The target was carbon monoxide dehydrogenase subunit G from Alphaproteobacteria.

Target sequence: MELKGTRVIAAPRAAVWAALNDPDVLKACIPGCESLEGSPEEGFAATVTQKVGPVKATFKGQVTLEDVVEGESYKLVGEGKGGAAGFAKGGAAVKLTDVDEGTQLDYDAEAKVGGKLAQLGSRVIGGFAKSTADKFFDRFQKVVEGVDEAGAEATLEKPPEEKKSWLKRITG

Starting minibinder sequence: GPFDYEGFDPNDPELRKALRDFRKFFEEALMEEAKKNGGSPEIVVEDVGFFYLVAYFIYRLVNKILDSQ

Backbone model:
């Protein structure tokens, strides 16, 4: 399964790049993520703790970065086997390009699933992938542009200077 | 939304069966893992964590589809 998308983010390429490599920004952009740790050099580890019926389960998944070209592109790769239950393998190549309006972000994501995940069918897996990418990049764009942040319904009434302090830190 | 396209019908009986089967699988897999951990209600899934993290996010989506109808 392959999914491509493009966004134009109203921010300098250096700021978009810094945000793509900042675990605090990435955590804010991943729905349901409880914690995210790591760095471009070490990779990123997401931790989710949730109650499912009577069980409180902590899931920890890691992705690594490959083919890093500073300020321009990288590839995120994650994979795991679930024993008899199946496997999941995914990767996303992200590329940044300067444009008149700011930065064009292109992504090319692919995923392979097996076992119980594959039994859901390509339409469900594709819909999940698209929903996840849409939500991630919607949040990412808002964070980087400084127009909206978590709690977006109140953003229009807040002073713009507070919302843009994040952007000043990463463009400095 | 991401499922508002031709050919995706959230009320399709075959689709809903697949979603229910996956929901049952995921819940049973966690219960089985808790049983291996001495029946503990708290477990940590690290060795197969990426697979089950993906499965968990799909489980949340499956619940939204099944419970929204």
């Amino acid at each position: 399964m392959e999914l491509k998308g493009t966004r134009v983010i109203a921010a300098p390429r250096a700021a978009v790049w810094a945000a793509l490599n900042d675990p605090d920004v990435l955590k804010a952009c991943i729905p349901g993520c409880e914690s995210l740790e790591g760095s471009p050099e070490e990779g990123f580890a997401a931790t989710v703790t949730q109650k499912v019926g009577p069980v409180k389960a902590t899931f920890k998944g890691q992705v690594t970065l490959e083919d890093v070209v500073e300020g321009e592109s990288y590839k995120l790769v994650g994979e795991g086997k679930g024993g008899a239950a199946g496997f999941a393998k995914g990767g996303a190549a992200v590329k940044l390009t300067d444009v008149d309006e700011g930065t064009q972000l292109d992504y090319d994501a692919e995923a392979k699933v097996g076992g119980k995940l594959a039994q859901l069918g390509s339409r469900v897996i594709g819909g999940f992938a698209k929903s996840t990418a849409d939500k991630f990049f919607d949040r990412f764009q808002k964070v980087v542009e400084g127009v909206d942040e978590a709690g977006a319904e109140a953003t229009l009434e807040k002073p713009p200077e507070e919302k843009k302090s994040w952007l000043k830190r990463i463009t400095g | 939304g991401p499922f508002d396209y031709e050919g995706f019908d959230p009320n399709d009986p075959e689709l809903r069966k697949a979603l229910r089967d996956f929901r049952k699988f995921f819940e049973e897999a966690l219960m089985e893992e808790a049983k291996k951990n001495g029946g503990s209600p708290e477990i940590v899934v690290e060795d197969v964590g990426f697979f089950y993290l993906v499965a968990y996010f799909i489980y949340r989506l499956v619940n939204k589809i099944l419970d929204s109808q």

All structures and binding outcomes described here were computed predictions, not measurements.

The first step changed isoleucine 58 to tryptophan and tyrosine 59 to tryptophan in the binder's second helix, where they touched target Phe128 and Val52, respectively. Predicted binding was weaker, so the starting design remained the incumbent, the best so far. Trp58 reached further target residues, including Leu117 and Ile125, and Trp59 added target Gln50, but the binder's Phe57 lost its contacts. The extra bulk may have displaced existing packing.

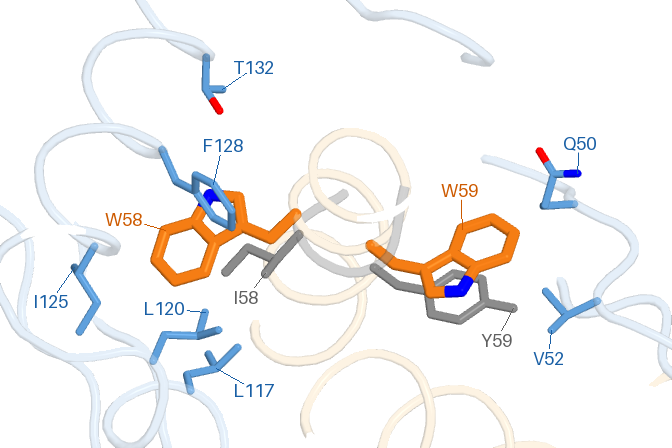
Isoleucine 58 to tryptophan and tyrosine 59 to tryptophan, with old side chains gray, new ones orange and target residues, including Val52 and Phe128, blue. In every panel, a dashed line is a polar contact in that particular model; the text goes by what most predictions agree on, which may be fewer bonds.

In the same helix, tyrosine 52 to leucine replaced a ring lying against target Phe59. The design was predicted to bind more weakly. Leucine still touched Phe59, but packing elsewhere on target Ala57 and Val48 disappeared, suggesting that the ring helped seat the binder.

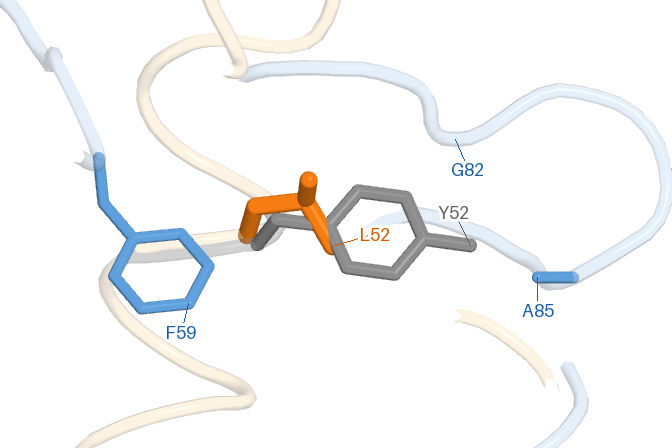
Tyrosine 52 to leucine, with target Phe59, Gly82 and Ala85.

Next came valine 44 to phenylalanine, on the binder's strand, where valine grazed target Thr58. Predicted binding was essentially unchanged, and the incumbent stayed. The ring settled against Thr58, a gain perhaps offset by lost interactions with target Arg123 and Lys60.

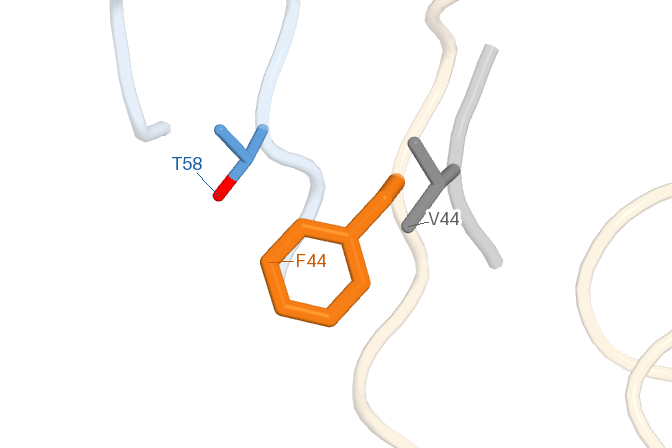
Valine 44 to phenylalanine, beside target Thr58.

In the first helix, phenylalanine 25 to glutamine altered a contact with target Ala85 and Lys116. This gave weaker predicted binding. Glutamine only brushed target Lys116 and Gln119, so the patch probably preferred a broad, nonpolar face.

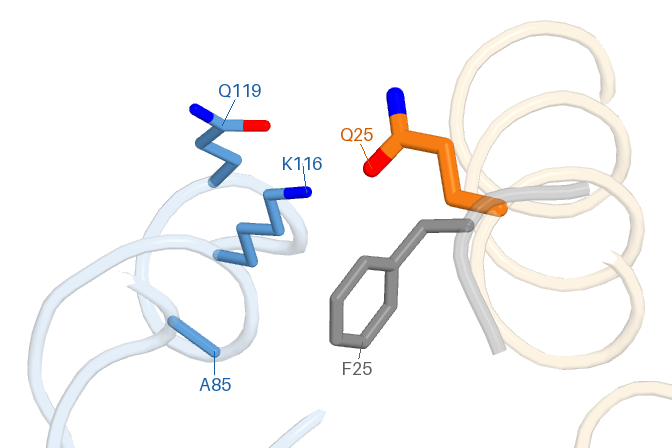
Phenylalanine 25 to glutamine, with target Ala85, Lys116 and Gln119.

Phenylalanine 51 to leucine, in the second helix, replaced a ring nestled among target Lys81, Gly82, Ala85, Gly86, Phe87 and Leu117. The variant was predicted to bind more weakly. Its pose was too uncertain to read contacts from, though leucine plausibly covered this glycine-rich surface less well than a flat ring.

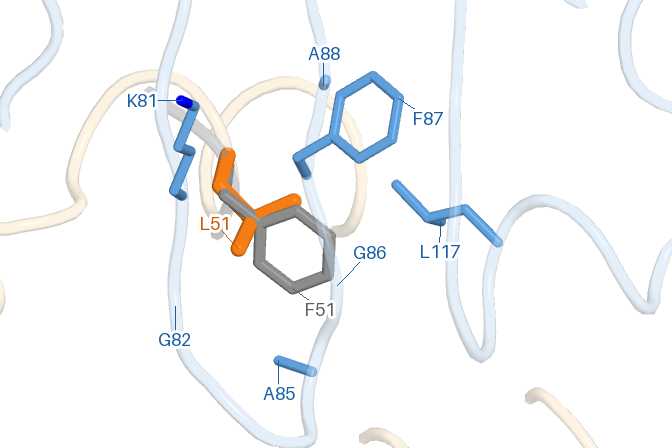
Phenylalanine 51 to leucine, with target residues including Gly82, Phe87 and Leu117.

The next step paired phenylalanine 25 to tryptophan with phenylalanine 57 to arginine. The former ring touched target Ala85 and Lys116; the latter, in the second helix, touched target Val48 and Phe128. Predicted binding was stronger, and this design became the incumbent. Trp25 kept the same partners, Arg57 lay against target Pro31 and Phe128, and the binder's Tyr56 gained target Val52. A broader ring or arginine's long reach could have helped, but neither substitution was tested alone.

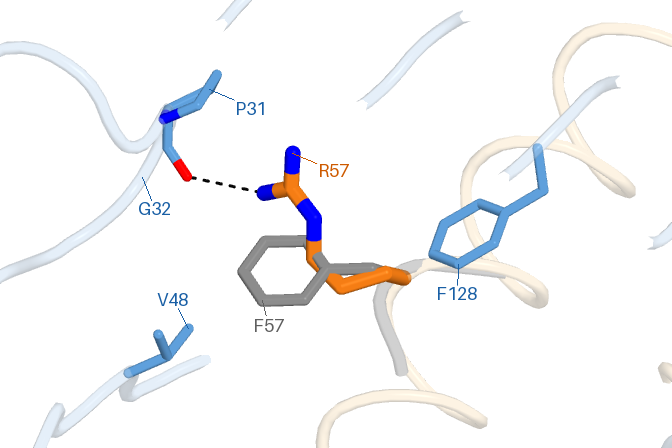
Phenylalanine 57 to arginine, with target Pro31, Gly32, Val48 and Phe128.

On that background came valine 45 to phenylalanine. This strand residue touched target Phe59 and formed backbone hydrogen bonds with target Thr58 and Lys60. The result was predicted to bind more tightly and was carried forward as the incumbent. Those partners stayed the same, while the binder's Val44 gained target Thr58 and its Phe26 lost target Val52. The ring may have covered Phe59 more fully while preserving the strand pairing.

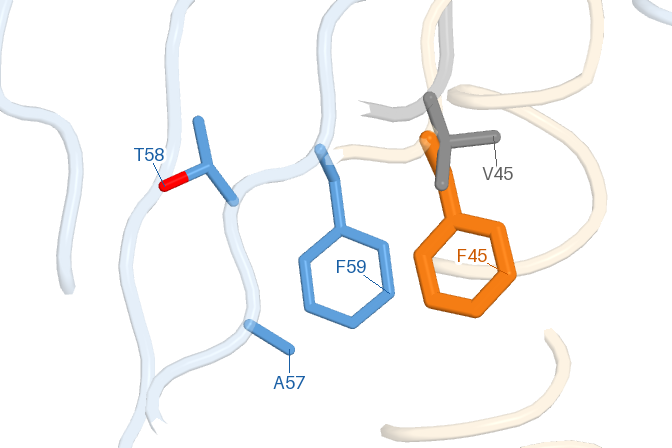
Valine 45 to phenylalanine, with target Ala57, Thr58 and Phe59.

Proline 41 to arginine, just before the strand, accompanied isoleucine 43 to valine within it. Both old residues hydrogen-bonded to the backbone of target Lys56, and isoleucine also bonded to target Thr58 and touched Val55 and Ala57. Predicted binding hardly moved, and neither substitution was kept. All these contacts survived, probably because backbone bonds can tolerate different side chains and valine resembles isoleucine.

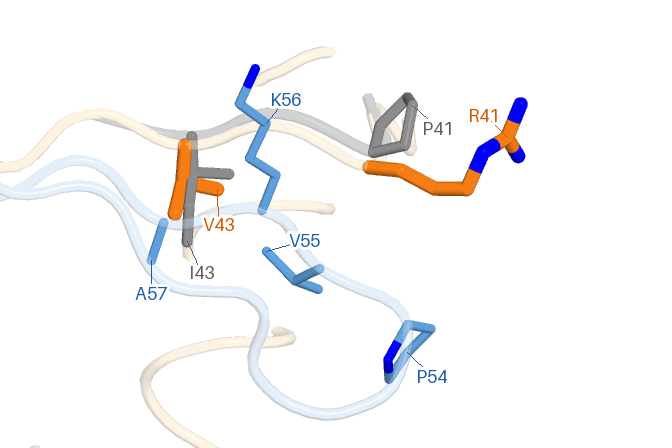
Proline 41 to arginine and isoleucine 43 to valine, along target Pro54 through Ala57.

Another pair changed glutamate 42 to aspartate, on the strand against target Lys56, and leucine 61 to phenylalanine, in the second helix against target Phe128. Together they weakened predicted binding. Both retained their partners, and Phe61 added target Val124 and Gly127, which the binder's Phe3 lost. The ring may have competed with the binder's own N-terminal loop, although the cost could not be assigned to either substitution.

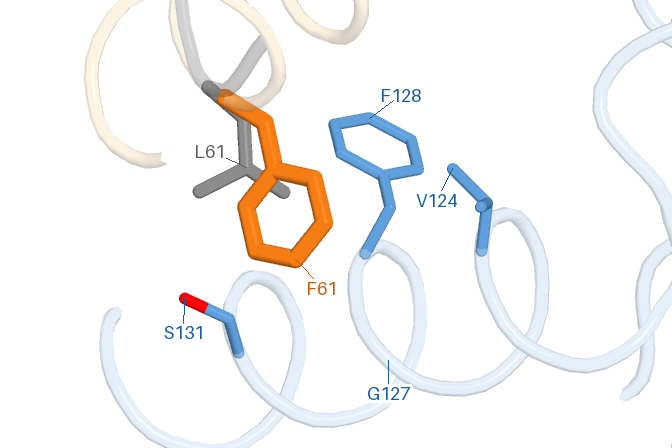
Leucine 61 to phenylalanine near target Val124, Gly127 and Phe128, with the old binder overlaid on the new pose.

Glycine 49 to methionine added a side chain where the second helix skimmed target Phe59 and Lys60. Predicted binding was far weaker. Methionine did contact target Lys60 and Gly61, but fitting it there probably disturbed a close approach that glycine allowed.

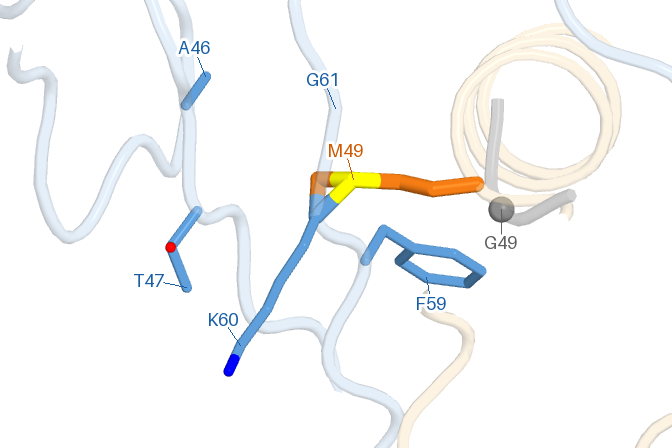
Glycine 49 to methionine, with target residues including Phe59, Lys60 and Gly61.

Proline 41 to arginine then returned alongside leucine 61 to phenylalanine. The proline shared a backbone hydrogen bond with target Lys56, and the leucine touched target Phe128. Predicted binding was about the same, leaving the incumbent in place. Arg41 kept the bond and reached target Pro54, but approached the like charge of target Lys163. Phe61 again gained target Gly127 as the binder's N-terminal loop lost contacts. Gains and losses may have balanced, hinting that aspartate had contributed to the earlier pair's decline.

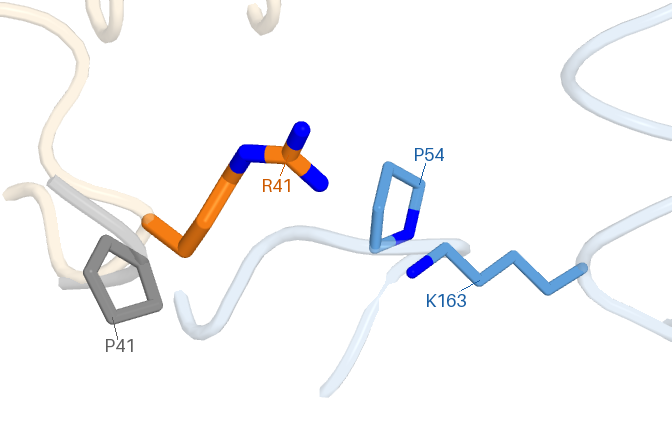
Proline 41 to arginine near target Pro54 and Lys163, with the old binder overlaid on the new pose.

Arginine 57 to tyrosine revisited a residue that, in the incumbent, touched target Pro31 and Phe128 and hydrogen-bonded to the Pro31 backbone. The design was predicted to bind about as tightly, so arginine stayed. Tyrosine reproduced those interactions, suggesting that reach and a hydrogen-bond donor mattered more than charge. New contacts elsewhere with target Trp166 and Ile170 brought no evident benefit.

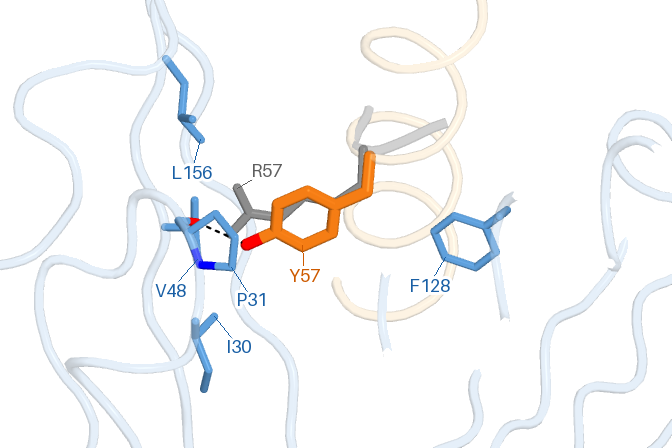
Arginine 57 to tyrosine near target Pro31, Val48 and Phe128, with the old binder overlaid on the new pose.

The following step combined glutamate 6 to methionine, in the N-terminal loop, with glycine 49 to glutamate. Glu6 had only light contact with target Arg123, as did Gly49 with target Phe59 and Lys60. This variant was predicted to bind much more weakly. Met6 touched target Gly127 and Glu49 hydrogen-bonded to the backbone of target Lys81, while the binder's Pro2 and Phe3 lost packing. Crowding at position 49 was again a plausible cause, though the loop substitution may have contributed.

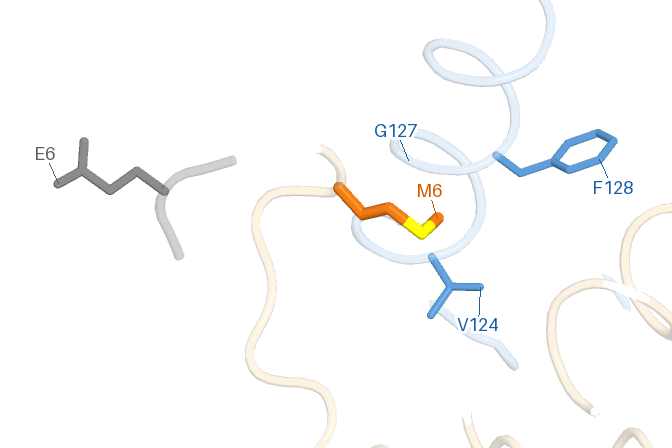
Glutamate 6 to methionine near target Val124, Gly127 and Phe128, with the old binder overlaid on the new pose.

Tyrosine 5 to glutamate came with leucine 19 to asparagine. The loop tyrosine rested on target Met1 and Arg123 and hydrogen-bonded to the latter's backbone, while the first-helix leucine grazed target Leu120 and Val124. Much weaker predicted binding followed. Glu5 traded those interactions for a salt bridge with target Lys130, and Asn19 merely brushed Val124. The charge pair may have been a poor replacement for the ring, and asparagine could also have unsettled the helix.

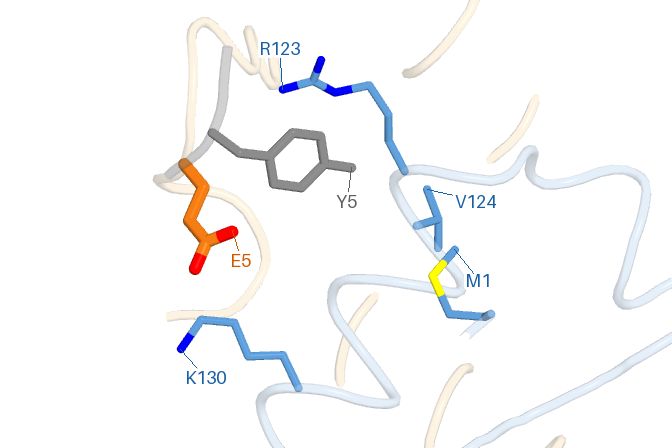
Tyrosine 5 to glutamate, with target Met1, Arg123, Val124 and Lys130.

Glutamate 42 to lysine reversed a charge on the strand beside target Lys56. Predicted binding held steady, and glutamate was retained. The new lysine made scant contact with Lys56, suggesting that the opposite charge had contributed little there.

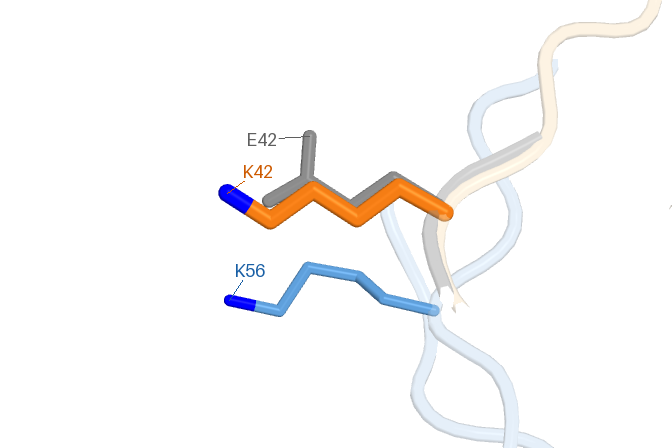
Glutamate 42 to lysine beside target Lys56, with the old binder overlaid on the new pose.

Tyrosine 5 to phenylalanine was paired with phenylalanine 51 to glutamine, changing the rings that met target Met1 and Arg123 and the glycine-rich patch around target Gly82, respectively. The design was predicted to bind far more weakly. Phe5 still touched Arg123 but lost the hydrogen bond and Met1. Gln51 hydrogen-bonded to the target backbone at Lys81, Gly83, Ala85 and Gly86, yet no longer reached target Phe87 or Leu117. Those bonds probably could not replace aromatic packing, although either substitution might have been costly.

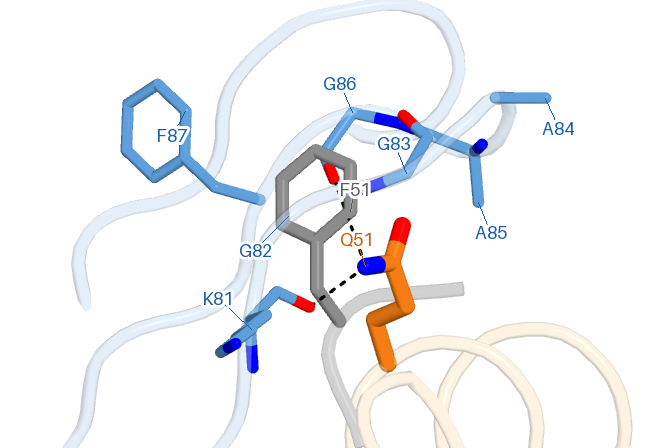
Phenylalanine 51 to glutamine, along target Lys81 through Phe87.

The best design overall carried phenylalanine 25 to tryptophan, valine 45 to phenylalanine and phenylalanine 57 to arginine. It was predicted to bind far more tightly than the start, with a confidently modelled interface.

Final minibinder sequence: GPFDYEGFDPNDPELRKALRDFRKWFEEALMEEAKKNGGSPEIVFEDVGFFYLVAYRIYRLVNKILDSQ

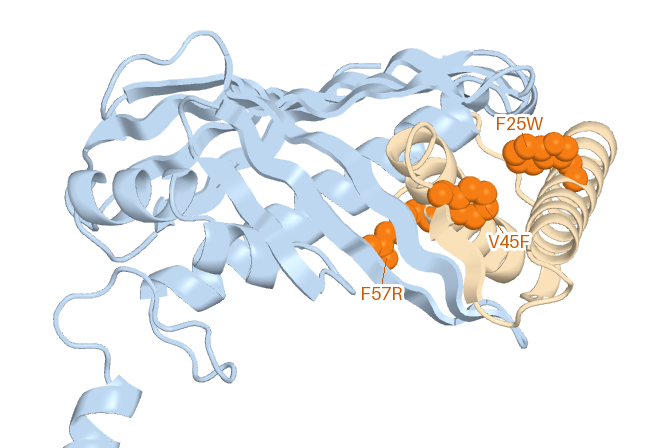
The whole final complex, with the target pale blue, the binder pale orange and the side chains that differ from the start as orange spheres.

The predictions favored a binder strand paired with the target backbone from Lys56 to Lys60, supported by aromatic side chains: Phe45 and Tyr52 against target Phe59, Phe51 across the glycine-rich patch, and a broad ring at position 25 against target Ala85 and Lys116. Binder position 57 suited a long hydrogen-bond donor, arginine or tyrosine, reaching target Pro31 and Phe128. The binder's Tyr5 also seemed worth keeping, though it was never changed alone, while positions 41 to 44 tolerated several substitutions without gain. The predictions disfavored long side chains in place of the binder's Gly49, paired tryptophans at 58 and 59, and giving up the rings at 25, 51 or 52.